# An Arginine, a Lysine and a Greasy Patch: Fitting a Nanobody to an Exonuclease

An arginine with a lysine close by gives this site its character: two positive charges on the strands of a single-stranded DNA-specific exonuclease from Gammaproteobacteria. The binder is a nanobody, and both chains are numbered sequentially from their first residue.

Target sequence: MLARGGQMFPEPLFDGHFRLLQQRLVGERHLKVMVEPVGGGPLLDGIAFNVDTALWPDNGVREVQLAYKLDINEFRGNRSLQIIIDNIWPI

Starting nanobody: QVQLQESGGGLVQAGGSLRLSCAASGSIFDNNIMGWYRQAPGKEREFVAGIYGPTIPSYADSVKGRFTISRDNAKNTVYLQMNSLKPEDTAVYYCAVIGLGSPYASRRPNTDYDYWGQGTQVTVSS

Here is the predicted structure of the unmutated complex.
């Protein structure tokens, strides 16, 4: 038996500090966002699944800590980077 | 217009399994979430599982390890494999397609949409 009887390991999870530039609920419970890494870098589109809708969206929140995965999406021959947010915290 | 056809619901004993299917027809944005929500009597509708694009699943904590979402993009069909079912899984299960329109950075108008199925009953007897 390997890896405890076949239990899958989690995908890599990144974390970081971002400026929260845009936010909107989609599908009742998911937060579609645009963020910018603090300290520079490209603007990123992202989706946070199943947020607490009593807390999000919150137009007073300007910066967030994110725990996220990377996704490379292909559209019409072009590749783009998006983030899939597992956790979002206001700073 | 997007139309959703759900199937696979029914009555099952606790510990059993069911597989839900949802076929979507019509024009669907490439950037989308397909997924499942559920609503038990007297409760708010809650997220169960979603799949972003072809490969990125997300699950509610209450179903992790028991439910598996998958997608056949050629058929625009999403599946929910439900194992180790419990009585608290009893609910009407709704399929949803969430079109994520233009990225914010594209400067295009917002065109997000969501469409919902009619629901299929899942009942788990003790």
């Amino acid at each position: 038996m390997l890896a405890r009887g076949g239990q899958m390991f989690p995908e890599p999870l990144f974390d970081g500090h971002f400026r929260l530039l845009q936010q909107r609920l989609v599908g009742e419970r998911h937060l579609k966002v645009m963020v910018e890494p603090v300290g520079g870098g490209p603007l990123l589109d992202g989706i946070a699944f199943n947020v607490d809708t009593a807390l999000w969206p919150d137009n007073g929140v300007r910066e967030v800590q994110l725990a996220y995965k990377l996704d490379i999406n292909e559209f019409r021959g072009n590749r783009s980077l998006q983030i899939i947010i597992d956790n979002i915290w206001p700073i | 217009q997007v139309q959703l056809q759900e199937s696979g619901g029914g009555l099952v004993q606790a510990g059993g399994s069911l597989r839900l299917s949802c076929a979507a027809s019509g024009s669907i944005f490439d950037n989308n979430i397909m997924g499942w929500y559920r609503q038990a009597p007297g409760k708010e509708r809650e997220f169960v599982a979603g799949i972003y694009g072809p490969t990125i699943p997300s699950y509610a904590d209450s179903v992790k390890g028991r439910f598996t979402i998958s997608r056949d993009n050629a058929k625009n069909t999403v599946y929910l494999q439900m194992n180790s079912l419990k009585p608290e899984d009893t609910a009407v299960y709704y399929c949803a397609v969430i079109g994520l329109g233009s990225p914010y950075a594209s400067r295009r108008p917002n065109t997000d949409y969501d469409y919902w199925g009619q629901g299929t009953q899942v009942t788990v007897s003790s």

The arginine is the target's Arg24 and the lysine its Lys32. In the starting nanobody, CDR3 residue Asp112 forms salt bridges with both, while Tyr104 lies against them and Asn110 hydrogen-bonds to Arg24. Elsewhere, Ile33 (CDR1) and Tyr52 (CDR2) cover the target's nonpolar Phe49, and framework Arg45 pairs with its Glu28.

Every structure and outcome here is computed, not measured, so real binding may differ. Each mutant is compared with the parent, the best design so far. All swaps are in the nanobody.

## 1. Asn31Pro, Ser102Thr, Asp112Ser

Problem: Asn31 (CDR1) grazes the target's Asn73 and Gln82. In CDR3, the backbone of Ser102 hydrogen-bonds to Lys32, and Asp112 bridges Arg24 and Lys32 while touching Val26. What happens when all three change?

Solution: The mutant underperforms badly in silico, and the parent stays. The model finds no placement it trusts, so new contacts cannot be read. Serine has no charge to offer Arg24 and Lys32, a likely factor, though the three swaps are not separated.

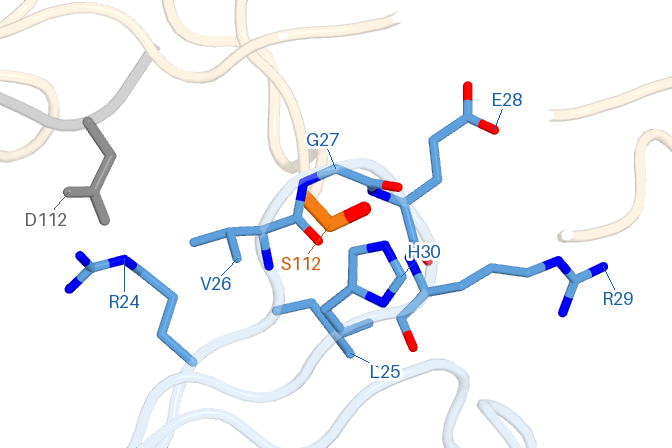
Close-up of Asp112Ser laid onto the parent's pose, with the old side chain gray, the new one orange and target residues, including Arg24 and Val26, blue. Dashes in these pictures mark polar contacts in a single prediction; the description keeps to bonds found in a majority of the models.

## 2. Asn31Thr, Leu100Ile, Pro103Asp

Problem: Asn31 again makes only marginal contact with Asn73 and Gln82. In CDR3, Leu100 rests on the target's Val26 and Pro103 skims its Asp45. Does this trio help?

Solution: Predicted binding is far weaker, so the parent is kept. Again no reliable pose emerges. Asp103 would bring a negative charge near the target's own Asp45, and repulsion may contribute, but the trio hides each swap's share.

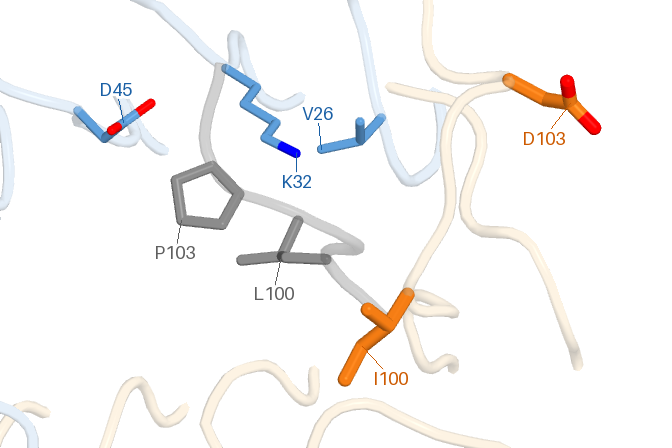
Close-up of Leu100Ile and Pro103Asp laid onto the parent's pose, near the target's Val26, Lys32 and Asp45.

## 3. Leu100Phe

Problem: One swap, in CDR3. Leu100 sits against the target's Val26. Is a larger, aromatic side chain an improvement?

Solution: The swap is expected to reduce affinity, and Leu100 stays. Phe100 leaves Val26 for the target's Lys32 and Val33, and the whole pose differs. The bulkier ring probably does not fit the original arrangement.

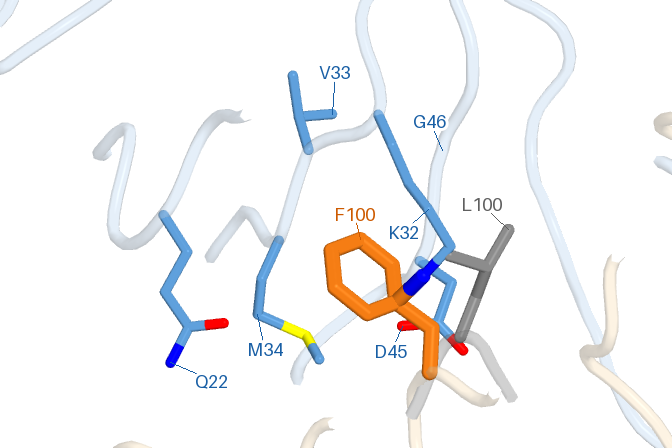
Close-up of Leu100Phe, the old binder laid onto the new pose, near the target's Lys32, Val33 and Asp45.

## 4. Leu100Phe, Pro103Val, Asn110Asp

Problem: The parent still has Leu100 on Val26, Pro103 at the edge of Asp45, and Asn110 both touching and hydrogen-bonding to Arg24. Does Phe100 fare better with two CDR3 companions?

Solution: No: this mutant falls far behind the parent, which remains. The model offers no dependable pose. Asp110 could in principle attract Arg24, yet no benefit appears, and the available contacts do not explain why.

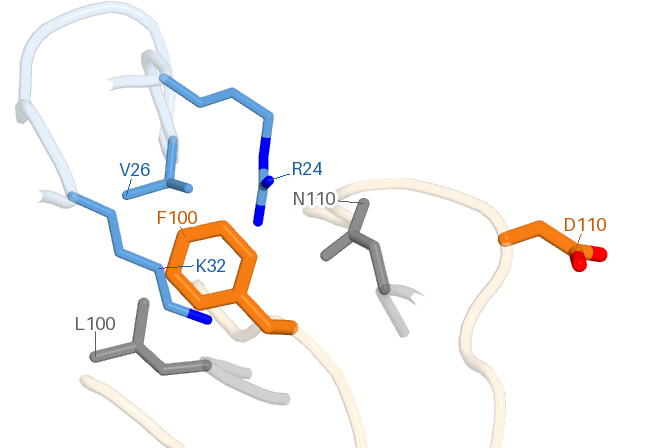
Close-up of Leu100Phe and Asn110Asp laid onto the parent's pose, near the target's Arg24, Val26 and Lys32.

## 5. Pro103Tyr, Tyr104Thr, Arg107Gly

Problem: Pro103 barely meets Asp45. Its neighbor Tyr104 covers the target's Gln22, Arg24, Lys32, Val33 and Met34, with hydrogen bonds to Arg24 and Asp45. Arg107 has no lasting contact. What if the tyrosine moves one place along CDR3?

Solution: The mutant outperforms the parent in silico, and all three swaps carry forward. In a shifted pose, Tyr103 covers Gln22, Lys32, Val33 and Met34, while Thr104 reaches the target's Met34, Leu43, Leu44 and Asp45. The likely gain is that two residues now share ground one held before, although Asn110 loses its hydrogen bond to Arg24.

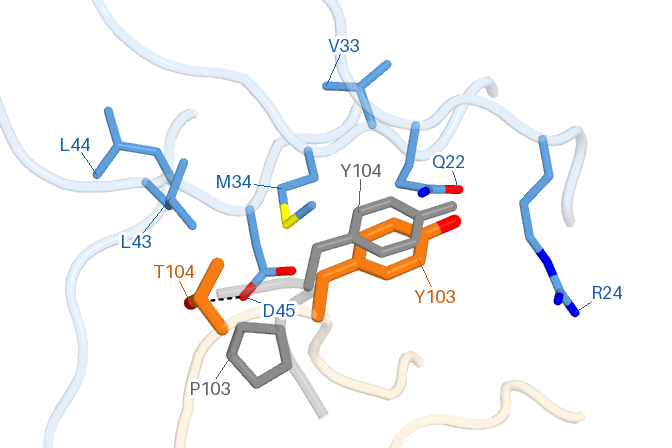
Close-up of Pro103Tyr and Tyr104Thr, the old binder laid onto the new pose, near the target's Arg24, Met34, Leu43 and Asp45.

## 6. Leu100Phe

Problem: In the new parent, Leu100 only brushes the target's Val26, Lys32 and Ile47. Does phenylalanine suit CDR3 now?

Solution: Yes, predicted binding is stronger, and Phe100 joins the parent. It sits firmly against the same three residues, and Tyr103 gains a hydrogen bond to Arg24. The larger nonpolar ring probably fills space that leucine leaves, which the earlier pose did not offer.

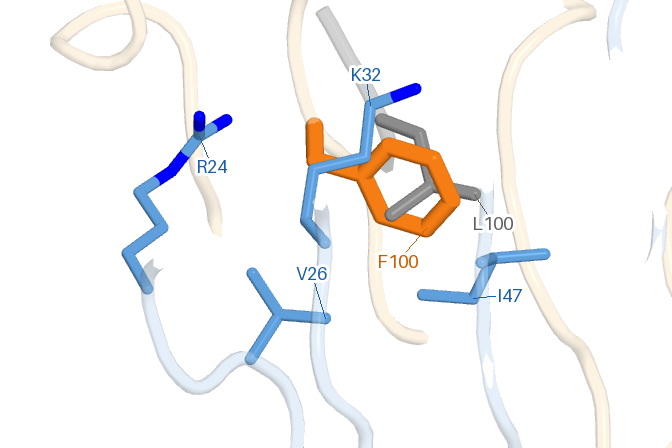
Close-up of Leu100Phe near the target's Arg24, Val26, Lys32 and Ile47.

## 7. Ile56Leu, Ile98Pro, Asp112Gln

Problem: Ile56 (CDR2) touches the target's Asp71 and Ile84. In CDR3, Ile98 rests on Val26 and Gly27, and Asp112 holds its salt bridge with Arg24. Can all three be replaced?

Solution: The trio is expected to reduce affinity sharply, so the parent is unchanged. With no credible pose, contacts are unknown. Glutamine is polar but uncharged, so it cannot keep the salt bridge; that may matter, alongside the other two swaps.

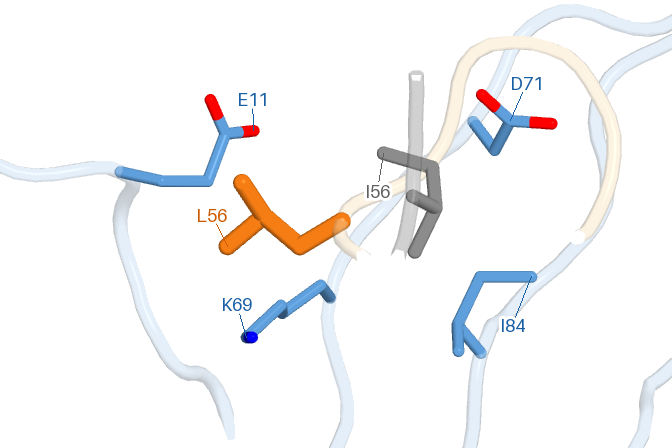
Close-up of Ile56Leu laid onto the parent's pose, near the target's Asp71 and Ile84.

## 8. Gly50Leu, Tyr52His

Problem: Both positions are in CDR2. Gly50 has no steady contact, while Tyr52 covers the target's Ile47, Phe49, Gln82 and Ile84 and hydrogen-bonds to Gln82. How does the pair score?

Solution: It underperforms by a wide margin, and the parent stands. No pose can be trusted. Histidine is smaller and more polar than tyrosine, a poorer match for a nonpolar patch, but Leu50 may share the blame.

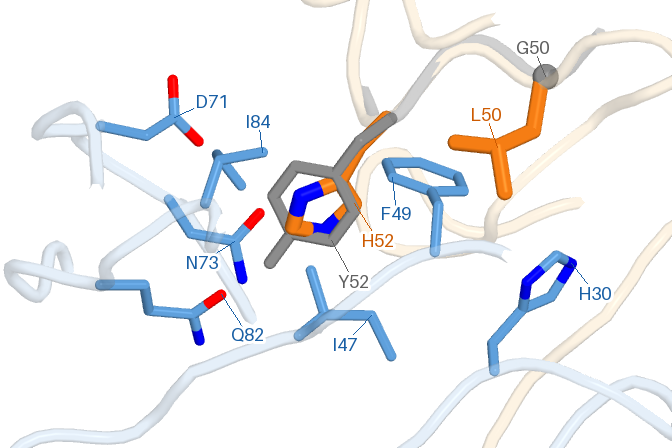
Close-up of Gly50Leu and Tyr52His laid onto the parent's pose, near the target's Ile47, Phe49, Gln82 and Ile84.

## 9. Asp30Ser, Ile33Leu, Pro109Ser

Problem: In CDR1, Asp30 touches the target's Phe75 and hydrogen-bonds to its backbone, and Ile33 lies on His30 and Phe49. In CDR3, Pro109 rests against Arg24. What does this trio do?

Solution: Predicted binding is much weaker, and none of the swaps is kept. Ser30 only grazes Asn73, Leu33 turns to Val26 and His30, and Ser109 touches nothing steadily. Losing proline's contact with Arg24 may contribute, but the pose also shifts and no swap is isolated.

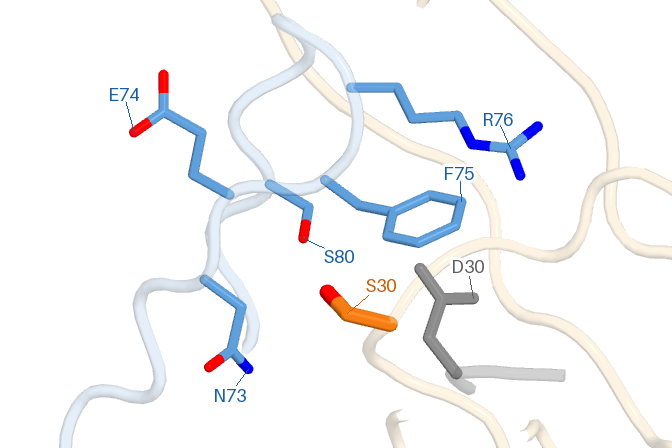
Close-up of Asp30Ser near the target's Asn73, Glu74, Phe75 and Arg76.

## 10. Asp30Leu, Phe100Tyr, Asp112Trp

Problem: Asp30 still holds Phe75, Phe100 covers Val26, Lys32 and Ile47, and Asp112 pairs with Arg24. Can broad aromatic contact replace the charge at 112?

Solution: Not here: the mutant falls far below the parent, which stays. Trp112 spreads over the target's Gln22, Gln23, Arg24, Lys32, Val33 and Met34, but Tyr100 loses all steady contact and Leu30 moves to Asn73. Tryptophan cannot supply the lost negative charge, one plausible cause among three swaps.

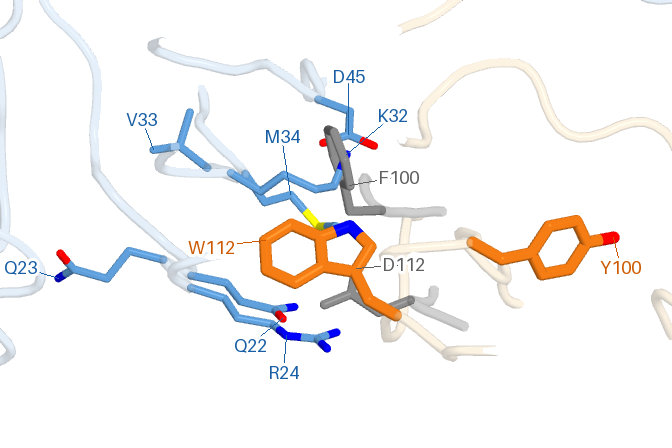
Close-up of Phe100Tyr and Asp112Trp, the old binder laid onto the new pose, near the target's Gln22, Arg24, Lys32 and Met34.

## 11. Ile33Leu, Ser106Gly, Arg108Pro

Problem: Ile33 (CDR1) covers His30 and Phe49. In CDR3, Ser106 and Arg108 have no steady contact. Can such quiet positions matter?

Solution: The mutant is expected to enhance affinity, and all three swaps carry forward. Leu33 keeps both contacts, and Gly106 and Pro108 still touch nothing steadily. Nearby, Asp30 gains a hydrogen bond to the backbone of the target's Arg76, and Asn31 gains contact with Glu74. The contacts do not show which swap brings this about.

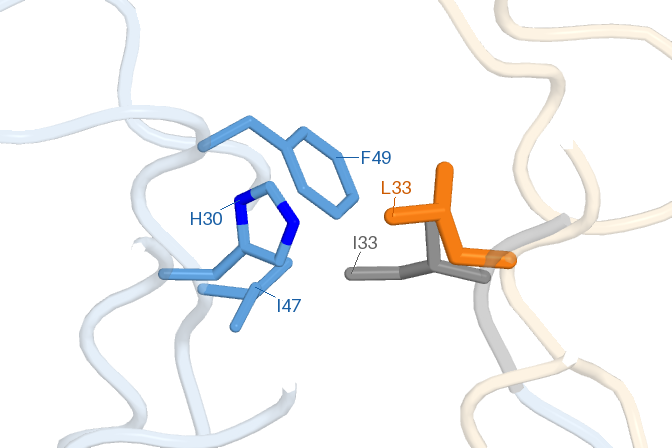
Close-up of Ile33Leu near the target's His30, Ile47 and Phe49.

## 12. Leu33Val, Ser58Gly

Problem: Leu33 lies on His30 and Phe49, and Ser58 (CDR2) also meets Phe49. Can both be trimmed?

Solution: Trimming them makes predicted binding far weaker, so the parent keeps both residues. Val33 retains Phe49 but loses His30, and Gly58 scarcely reaches Phe49. Smaller side chains probably leave this patch less covered; the pair cannot be split.

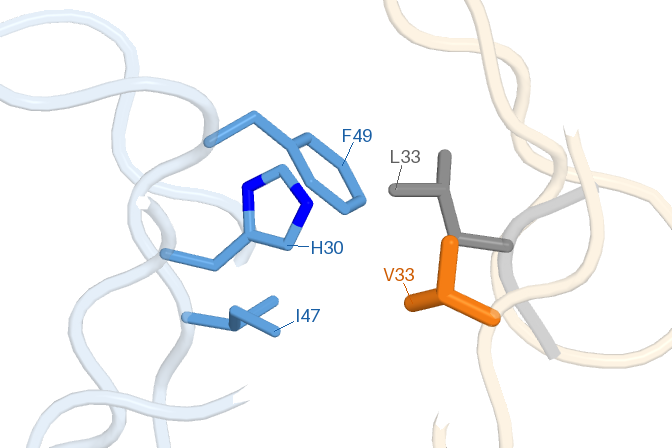
Close-up of Leu33Val near the target's His30, Ile47 and Phe49.

## 13. Asp30Ser, Asp114Glu

Problem: Asp30 touches Phe75 and now forms a salt bridge with Arg76, plus a hydrogen bond to its backbone. Asp114 (CDR3) has no steady contact. Is it worth giving up the salt bridge?

Solution: The pair outperforms the parent in silico, and both swaps are adopted. Ser30 hydrogen-bonds to the backbone of the target's Glu74, while Glu114 does so to that of Gly27. Glutamate's extra length likely helps it reach Gly27, though credit remains shared.

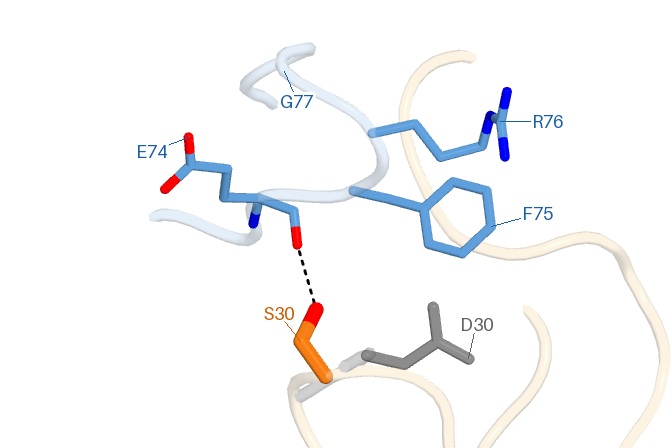
Close-up of Asp30Ser near the target's Glu74, Phe75, Arg76 and Gly77.

## 14. Tyr103Phe, Thr104Phe

Problem: Tyr103 covers Gln22, Arg24, Lys32, Val33 and Met34 and hydrogen-bonds to Arg24. Thr104 meets Met34, Leu43, Leu44 and Asp45, with hydrogen bonds to Asp45. Do these CDR3 residues need their polar groups?

Solution: Predicted binding is essentially unchanged, and the parent is retained. Phe103 loses Arg24 but keeps the other contacts; Phe104 keeps its contacts without the hydrogen bonds. Retained nonpolar contact probably offsets the lost polar ones.

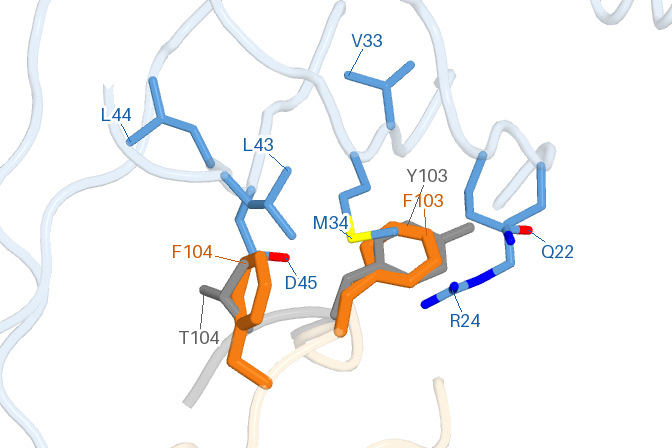
Close-up of Tyr103Phe and Thr104Phe near the target's Arg24, Met34, Leu43 and Asp45.

## 15. Tyr103Arg

Problem: Tyr103 stands alone this time, with the same contacts around Arg24 and Lys32. Would a long, charged side chain serve?

Solution: The swap underperforms, and Tyr103 stays. Arg103 merely skims Gln22, Met34 and Asp45, and Thr104 loses its nonpolar contacts too. A positive charge is a likely mismatch beside Arg24 and Lys32.

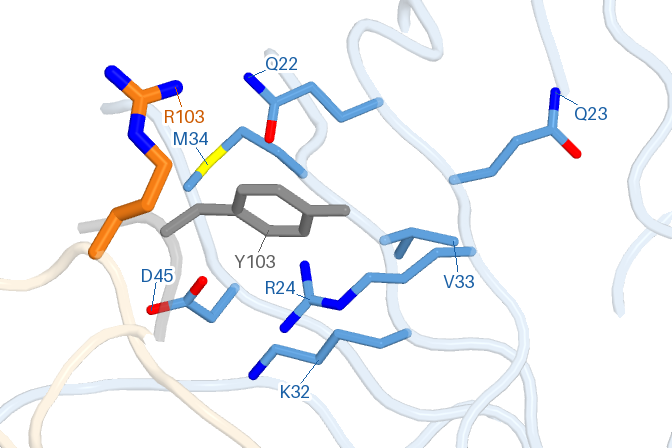
Close-up of Tyr103Arg near the target's Gln22, Arg24, Lys32 and Asp45.

## 16. Asn31Ser, Ser102Tyr, Pro108Val

Problem: Asn31 hydrogen-bonds to Asn73 and to the backbone of Glu74. In CDR3, Ser102 grazes Lys32, Asp45 and Asn73, and Pro108 sits on Phe75. Does more contact from position 102 pay?

Solution: The mutant roughly ties with the parent, which is kept. Tyr102 covers the target's Asp45, Ser80 and Gln82, and Val108 adds backbone hydrogen bonds to Asn73 and Ser80. Against that, residues 30 and 31 lose their hydrogen bonds to Glu74, so gains and losses may cancel.

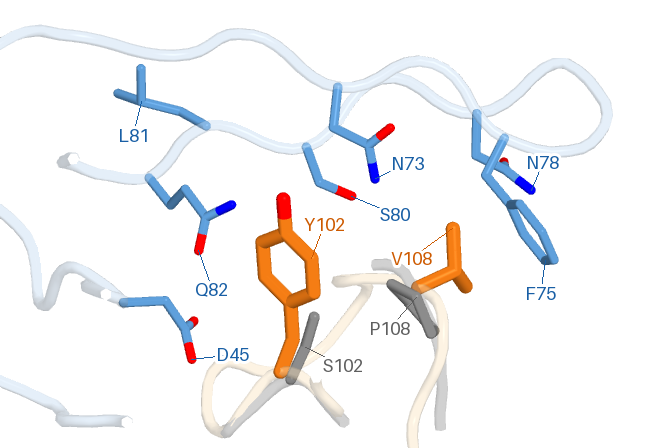
Close-up of Ser102Tyr and Pro108Val near the target's Asp45, Phe75, Ser80 and Gln82.

## The best design and its lessons

The parent from mutant 13 remains the overall best, with predicted binding far stronger than the start.

Final nanobody: QVQLQESGGGLVQAGGSLRLSCAASGSIFSNNLMGWYRQAPGKEREFVAGIYGPTIPSYADSVKGRFTISRDNAKNTVYLQMNSLKPEDTAVYYCAVIGFGSYTAGGPPNTDYEYWGQGTQVTVSS

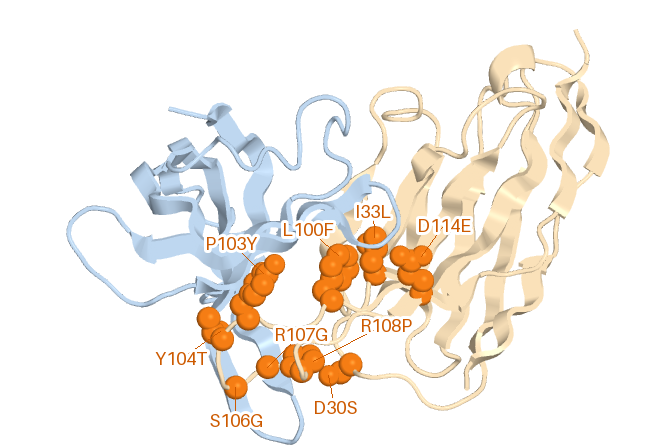
The whole final complex, target pale blue and binder pale orange, with side chains that differ from the start as orange spheres.

What does this target want? Around Arg24 and Lys32, the predictions favor an acid at 112: serine, glutamine and tryptophan all appear in much weaker mutants, though never alone. Position 103 wants an aromatic ring; phenylalanine is tolerated beside Phe104, while arginine alone weakens binding. Position 104 accepts threonine or phenylalanine.

Against Val26, Lys32 and Ile47, phenylalanine at 100 helps only once the 103–104 rearrangement is in place. A swap's value depends on its pose.

On the patch around His30 and Phe49, favor leucine at 33 and tyrosine at 52, and avoid trimming 33 and 58 together. At the edges, Ser30 and Glu114 do well as a pair, reaching the backbones of Glu74 and Gly27. Keep Asn31 by default: proline and threonine occur only in much weaker trios, while serine sits in one that ties.

Above all, avoid losing negative charge opposite Arg24, placing positive charge beside it, or counting contacts alone: Trp112 gains many, yet its mutant is predicted to bind far more weakly.